The target is a GreA/GreB family elongation factor from Comamonadaceae, or possibly one domain of it. The site is formed mainly by strands, with loops and short helical stretches around them, and the binder is a nanobody.

Target sequence: MASLSYAERTLTQLDVARLSRRLPNDKSSPLVDWLDEATVVEATQVPDDLITMNSLFMVEDLQSGETKNIKICYPESADPAHGNISVLSPVGASFLGRRVGETVVWRSPQGKEHSALVKQVLFQPEACGDYAL

Starting nanobody: EVQLVESGGGVVQPGGSLRLSCAASGSTSGISVMAWYRQAPGKQRELVALIATDGMISSADSVKGRFTISRVNAKDTVYLQMNSLRPEDTALYYCYMSLVRGGRVYRYWGQGTLVTVSS

Modelled complex:
């Protein structure tokens, strides 16, 4: 069965460019692999239910049923205790480019599988006309 | 329907302080994110700071340590305390709020309040 994660990721051209400048050329990173395979759109054409860089979104943990807010950010702005999650983390890399209604799966450092449903995108820079991030 | 009204803008000398406020009125149940944006002449609109109703705060690097966003739970009001103002902070400042109702996200903007920092 072909992987659906490749076909389901949509990124803005600006996010691809900015992330690419932050990744080392010779390092094996999961983000590099799917960045090359993502569907790329103009920032002015992005749907408002897409998780882009610096989006704030609500998820439902599928095991507990609890909801929480997450903001995906560049590593220098990360503050995981307050929900500001680096895009380079397993959690952040799993949510970027996903849309409302999708189930996202990732593994904790202990190897336990986690899953969450993307419920709402509460703040998306592009929906606010903000392309400077 | 929701209306956002900003106040507190004005003219101030470099190093001065201003406090902006934004009050939401109308059908305000479901507010989830409150934010301040600014747009300087000839520049793109940029996020200054945001606050989510669960207490998450994020600010632009250019204003960290100088600007503080806060809110009053009972009033649907967001504030921006601006200290150590610089000429580059001169801009039209817009209030923004998002609300979740019936599984949908609604986005509202104020008309803006002008902040001018000059001697």
């Amino acid at each position: 069965m072909a992987s659906l994660s490749y076909a389901e990721r949509t990124l803005t051209q600006l996010d691809v460019a900015r992330l690419s400048r932050r990744l080392p050329n010779d390092k094996s990173s999961p983000l590099v692999d799917w960045l090359d395979e993502a569907t790329v759109v103009e920032a002015t054409q992005v749907p408002d239910d897409l998780i882009t860089m610096n989006s704030l979104f609500m998820v439902e943990d599928l095991q507990s049923g609890e909801t929480k807010n997450i903001k995906i950010c560049y590593p220098e702005s990360a503050d995981p205790a307050h929900g500001n999650i680096s895009v380079l983390s397993p959690v952040g890399a799993s949510f970027l480019g996903r849309r409302v209604g999708e189930t996202v799966v990732w593994r904790s450092p202990q190897g336990k599988e986690h899953s969450a449903l993307v419920k709402q995108v509460l703040f998306q820079p592009e929906a606010c006309g903000d392309y400077a991030l | 329907e929701v209306q956002l009204v900003e106040s507190g803008g004005g003219v101030v000398q470099p190093g001065g302080s201003l406090r902006l406020s934004c009050a939401a009125s109308g059908s305000t149940s479901g507010i989830s994110v409150m934010a301040w944006y600014r747009q300087a002449p000839g520049k793109q609109r940029e996020l200054v700071a945001l606050i989510a109703t669960d207490g998450m705060i994020s600010s632009a690097d250019s204003v960290k340590g100088r600007f503080t966003i806060s809110r009053v739970n009972a009033k649907d009001t967001v504030y921006l305390q601006m200290n150590s103002l610089r000429p580059e902070d001169t801009a039209l400042y817009y209030c923004y709020m998002s609300l979740v109702r019936g599984g949908r996200v609604y986005r509202y903007w104020g008309q803006g309040t002008l902040v001018t920092v000059s001697s």

Numbering runs sequentially along each chain, not by an antibody scheme. All structures are predicted, and each effect comes from comparing modelled interfaces rather than from measurement.

Target residues Q120 to F123 lie along a strand that meets CDR1, CDR2 and CDR3. CDR2 also covers target L56 and N69 to K71, while the framework rests against target C128 and D130. Every substitution is made in the binder's baseline, the best design so far, initially the starting nanobody.

Problem: A52 in CDR2 only grazes target L56 and N69. What does A52->L do?

Solution: It is expected to reduce affinity greatly. The model cannot place the complex with confidence. Leucine may be hard to accommodate with CDR2 as it stands, though no contacts are available to show this.

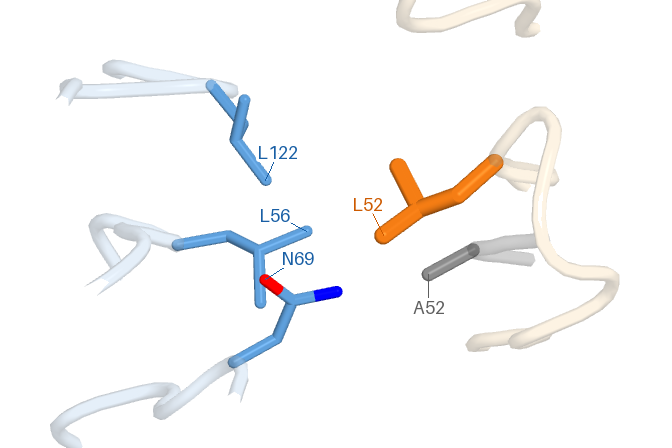
A52->L beside target L56, N69 and L122, with the old side chain gray, the new one orange and target residues blue. Only one of the repeated predictions is pictured each time, with dashes for its possible hydrogen bonds; the text goes by what most predictions agree on, which may be fewer bonds.

Problem: S98 in CDR3 hydrogen-bonds to the backbone of target L122. How does S98->Y fare?

Solution: A large loss of affinity is expected, and no reliable pose emerges. Tyrosine keeps a hydroxyl but carries it at the far end of a ring, probably too far out to make serine's bond.

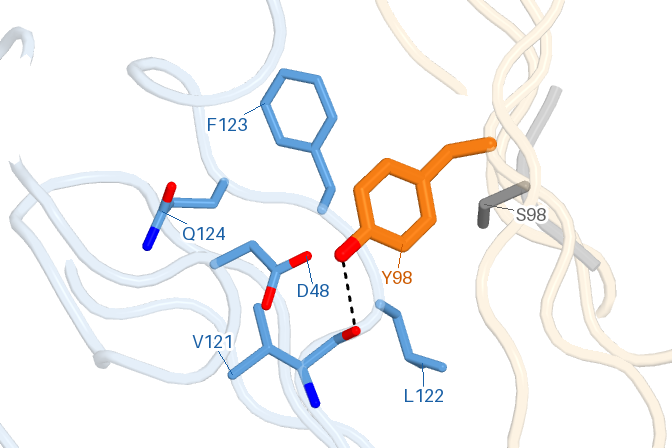
S98->Y with target D48 and V121 to Q124.

Problem: V33 in CDR1 packs against target L122. What follows from V33->T?

Solution: This is expected to hurt badly, and the binding mode becomes uncertain. Threonine has nearly valine's shape but replaces a methyl with a hydroxyl, so the likely cost is a polar group in a hydrophobic contact.

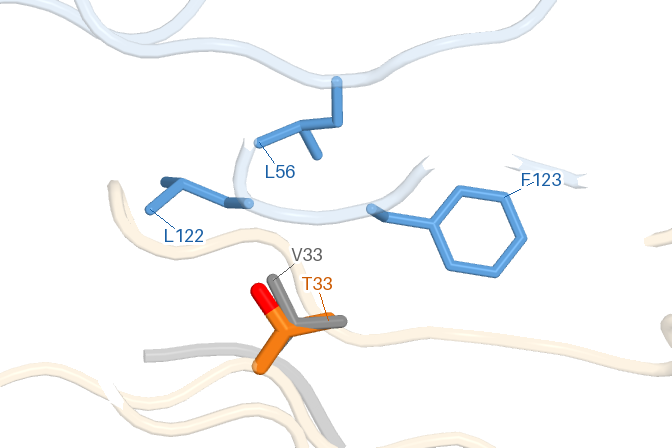
V33->T, laid onto the earlier design's pose, with target L56, L122 and F123.

Problem: V105 in CDR3 lies against target Q120. What is the effect of V105->E?

Solution: Expected affinity falls sharply, with no dependable pose. A longer, negatively charged side chain may be unwelcome along this strand, with the acidic target D48 nearby.

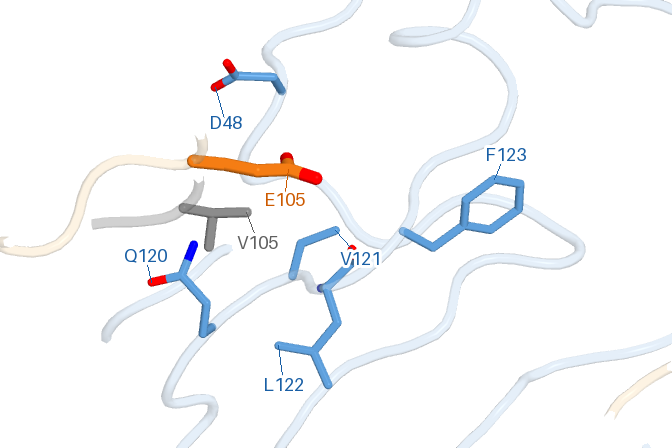
V105->E with target D48 and Q120 to F123.

Problem: Consider again S98 and its bond to the target L122 backbone. What about S98->F?

Solution: Phenylalanine, too, is expected to reduce affinity greatly, leaving the docking unresolved. It cannot form the side-chain hydrogen bond, and the two aromatic results together suggest that there is too little room for a ring.

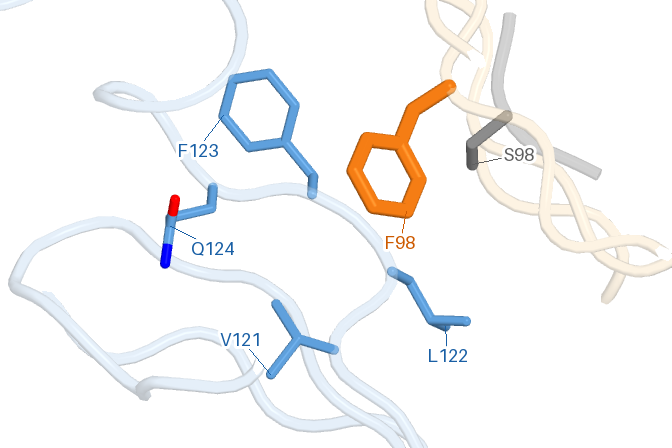
S98->F with target V121 to Q124.

Problem: D54 in CDR2 packs against and hydrogen-bonds to target N69, and V105 touches target Q120. What happens with D54->E and V105->T together?

Solution: The pair is expected to hurt considerably. T105 gains a hydrogen bond to the target V121 backbone, but E54 hardly reaches N69. Binder S32 also leaves target L122, and binder G103 loses its backbone bond to Q120. The losses seem to outweigh the gain, although this variant cannot divide the blame.

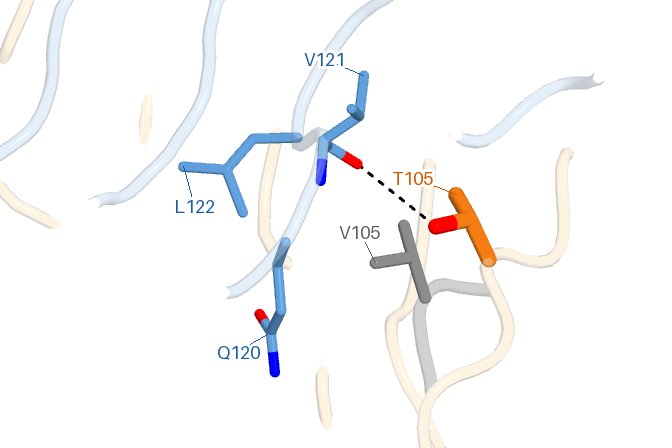
V105->T with target Q120, V121 and L122.

Problem: G103 in CDR3 hydrogen-bonds through its backbone to target Q120. What does G103->Y change?

Solution: The substitution is expected to reduce affinity. Y103 merely brushes Q120, the backbone bond passes to binder G102, and binder S32 loses contact with target L122. Glycine permits backbone angles that other residues disfavor, so the loop probably shifts with little return from the ring.

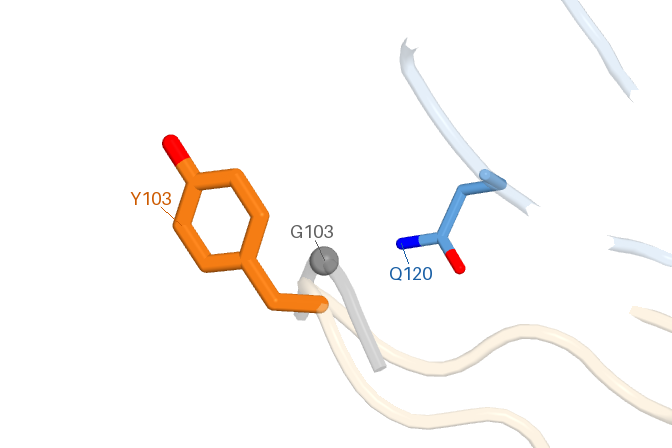
G103->Y with target Q120.

Problem: L50 in CDR2 packs against target F123. How does L50->T compare?

Solution: It is expected to hurt severely, and the model finds no convincing arrangement. Shorter and more polar, threonine presumably fails to cover the phenyl ring as leucine does.

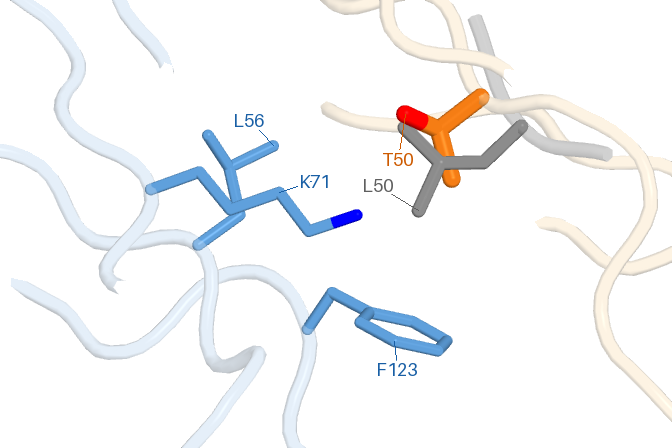
L50->T with target L56, K71 and F123.

Problem: Binder M56 in CDR2 touches target L56, N69, I70, K71 and G83, while V105 touches target Q120. What do M56->Y and V105->L do together?

Solution: A steep drop in affinity is expected, with no trustworthy pose. A rigid ring may not follow the surface that flexible methionine fits, but leucine at 105 could also be responsible.

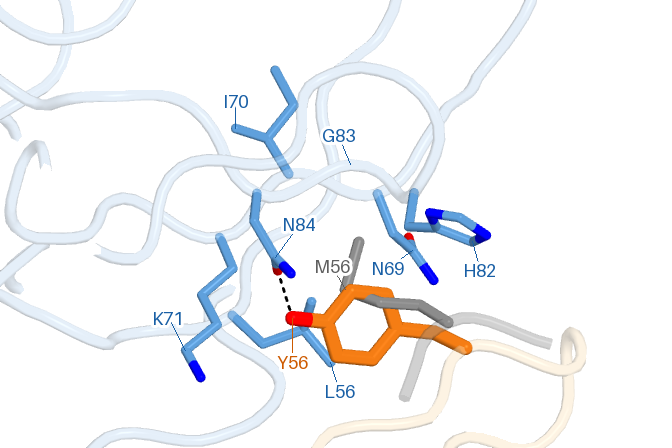
M56->Y with target L56, N69 to K71 and H82 to N84.

Problem: S98 bonds to the backbone of target L122. What is the result of S98->T?

Solution: This is expected to enhance affinity, and T98 enters the baseline. The hydrogen bond survives, while binder V105 loosens from target Q120. Unlike the aromatics, threonine keeps a hydroxyl close to the backbone. Its branching may steady that geometry, though the contacts alone do not explain the gain.

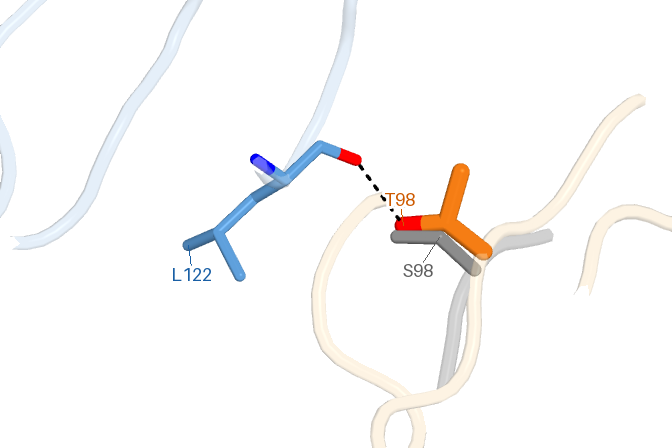
S98->T with target L122.

Problem: In this baseline, A52 grazes target L56 and N69, and V105 only skims target Q120, V121 and L122. What comes of A52->L with V105->T?

Solution: The combination is expected to hurt greatly, and the complex cannot be reliably placed. The result resembles that of A52->L alone, which casts suspicion on leucine in this version of CDR2.

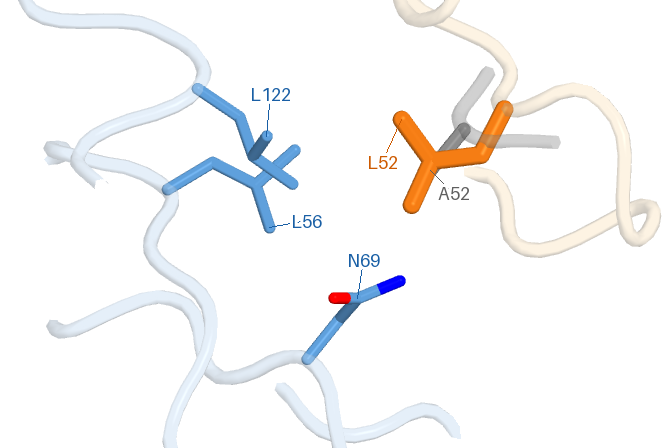
A52->L with target L56, N69 and L122.

Problem: V105 lightly touches target Q120 to L122. What does V105->T do by itself?

Solution: Affinity is expected to stay about the same, so the baseline keeps valine. T105 hydrogen-bonds to target Q120 and the V121 backbone, but these bonds may only repay the cost of taking its hydroxyl out of water. This also points to A52->L as the main liability in the preceding pair.

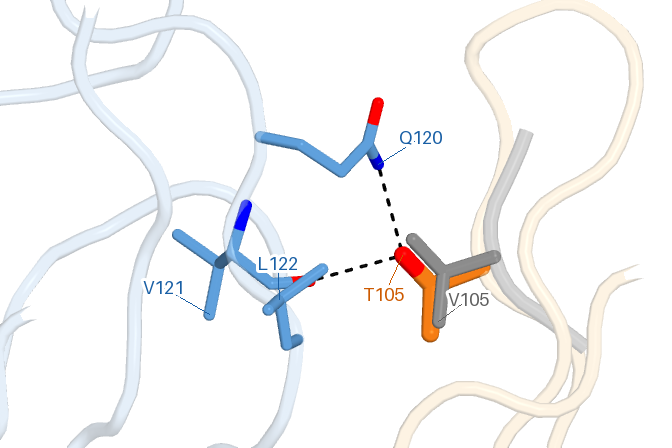
V105->T with target Q120, V121 and L122.

Problem: D54 packs against target N69 and hydrogen-bonds to it. What about D54->E alone?

Solution: It is expected to hurt. E54 keeps both interactions, so the contacts offer no explanation. Holding a longer, more flexible side chain in the same place may cost more in this loop.

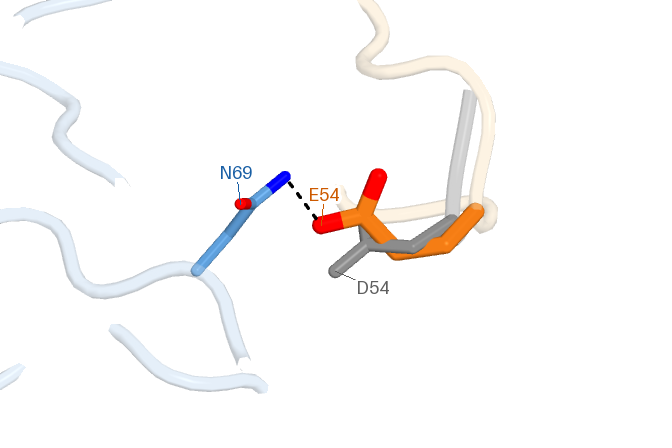
D54->E with target N69.

Problem: G55 in CDR2 has no consistent contact with the target. What does G55->D do?

Solution: It is expected to help, and D55 joins T98 in the baseline. Aspartate makes no lasting target contact either, although binder V105 again packs against target Q120. The benefit is probably indirect, perhaps because aspartate suits tight turns and restricts the loop more than glycine does.

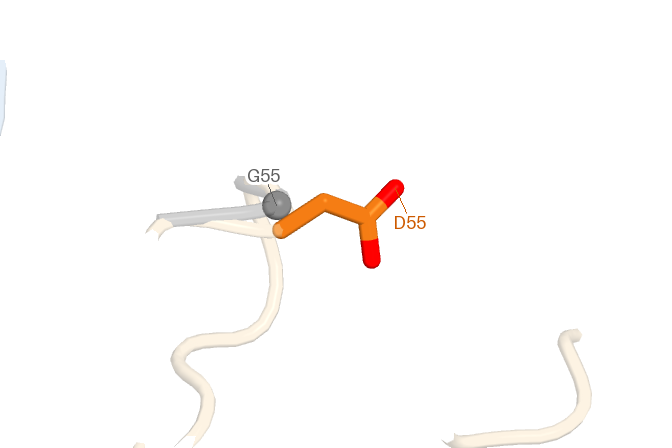
G55->D, with no target residue close enough to be drawn.

Problem: With D55 in place, A52 grazes target L56 and N69, and D54 packs against and bonds to N69. What happens with A52->L and D54->E?

Solution: Together they are expected to enhance affinity, and both are kept. L52 packs against target L56, N69 and L122, while E54 leaves N69 and just brushes target H82. Binder I31 gains contact with target M58 and L122, and binder V100 with L122. Binder S32, V33 and Y37 lose packing against target L122, L56 and F123, respectively.

Each substitution was unfavorable alone on an earlier baseline. Plausibly, E54 moving aside lets leucine fill the space by N69, with D55 supporting the loop. No variant separates these contributions.

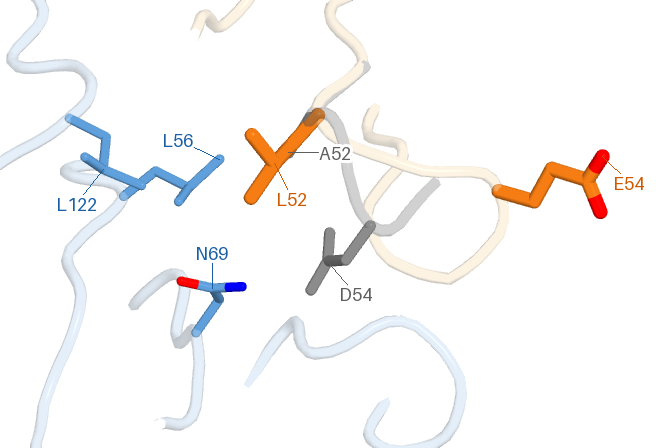
A52->L and D54->E with target L56, N69 and L122.

The best design overall carries A52->L, D54->E, G55->D and S98->T. Its interface is predicted with confidence, and its expected affinity is far higher than that of the starting nanobody.

Final nanobody: EVQLVESGGGVVQPGGSLRLSCAASGSTSGISVMAWYRQAPGKQRELVALILTEDMISSADSVKGRFTISRVNAKDTVYLQMNSLRPEDTALYYCYMTLVRGGRVYRYWGQGTLVTVSS

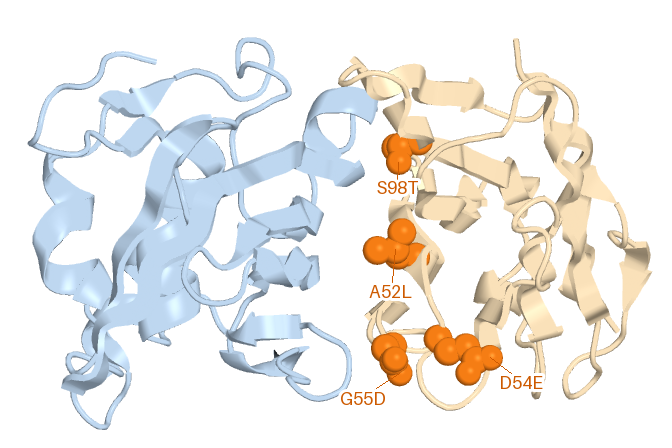
The final complex, with the target pale blue, the binder pale orange and the side chains that differ from the start as orange spheres.

The predictions favor hydrophobic cover over target L56, M58, L122 and F123, supplied by binder I31, V33, L50, L52 and V100. Leucine at 52 is favored only in the company of E54 and D55. Position 98 wants a small hydroxyl side chain, preferably threonine, to bond with the target L122 backbone.

Around this core, binder M56 spreads across target L56, N69, I70 and G83, and binder R107 forms a salt bridge with target D48. Binder Y37, Y96 and W109 pack against target C128, with Y37 also bonding to D130. Of these, only M56 was varied, and never alone.

The predictions argue against aromatic rings at binder positions 98 and 103, threonine at 33 or 50, and glutamate at 105, where valine or threonine serves. They also favor judging positions 52, 54 and 55 as a group, since a substitution's expected effect there seems to depend on its neighbors.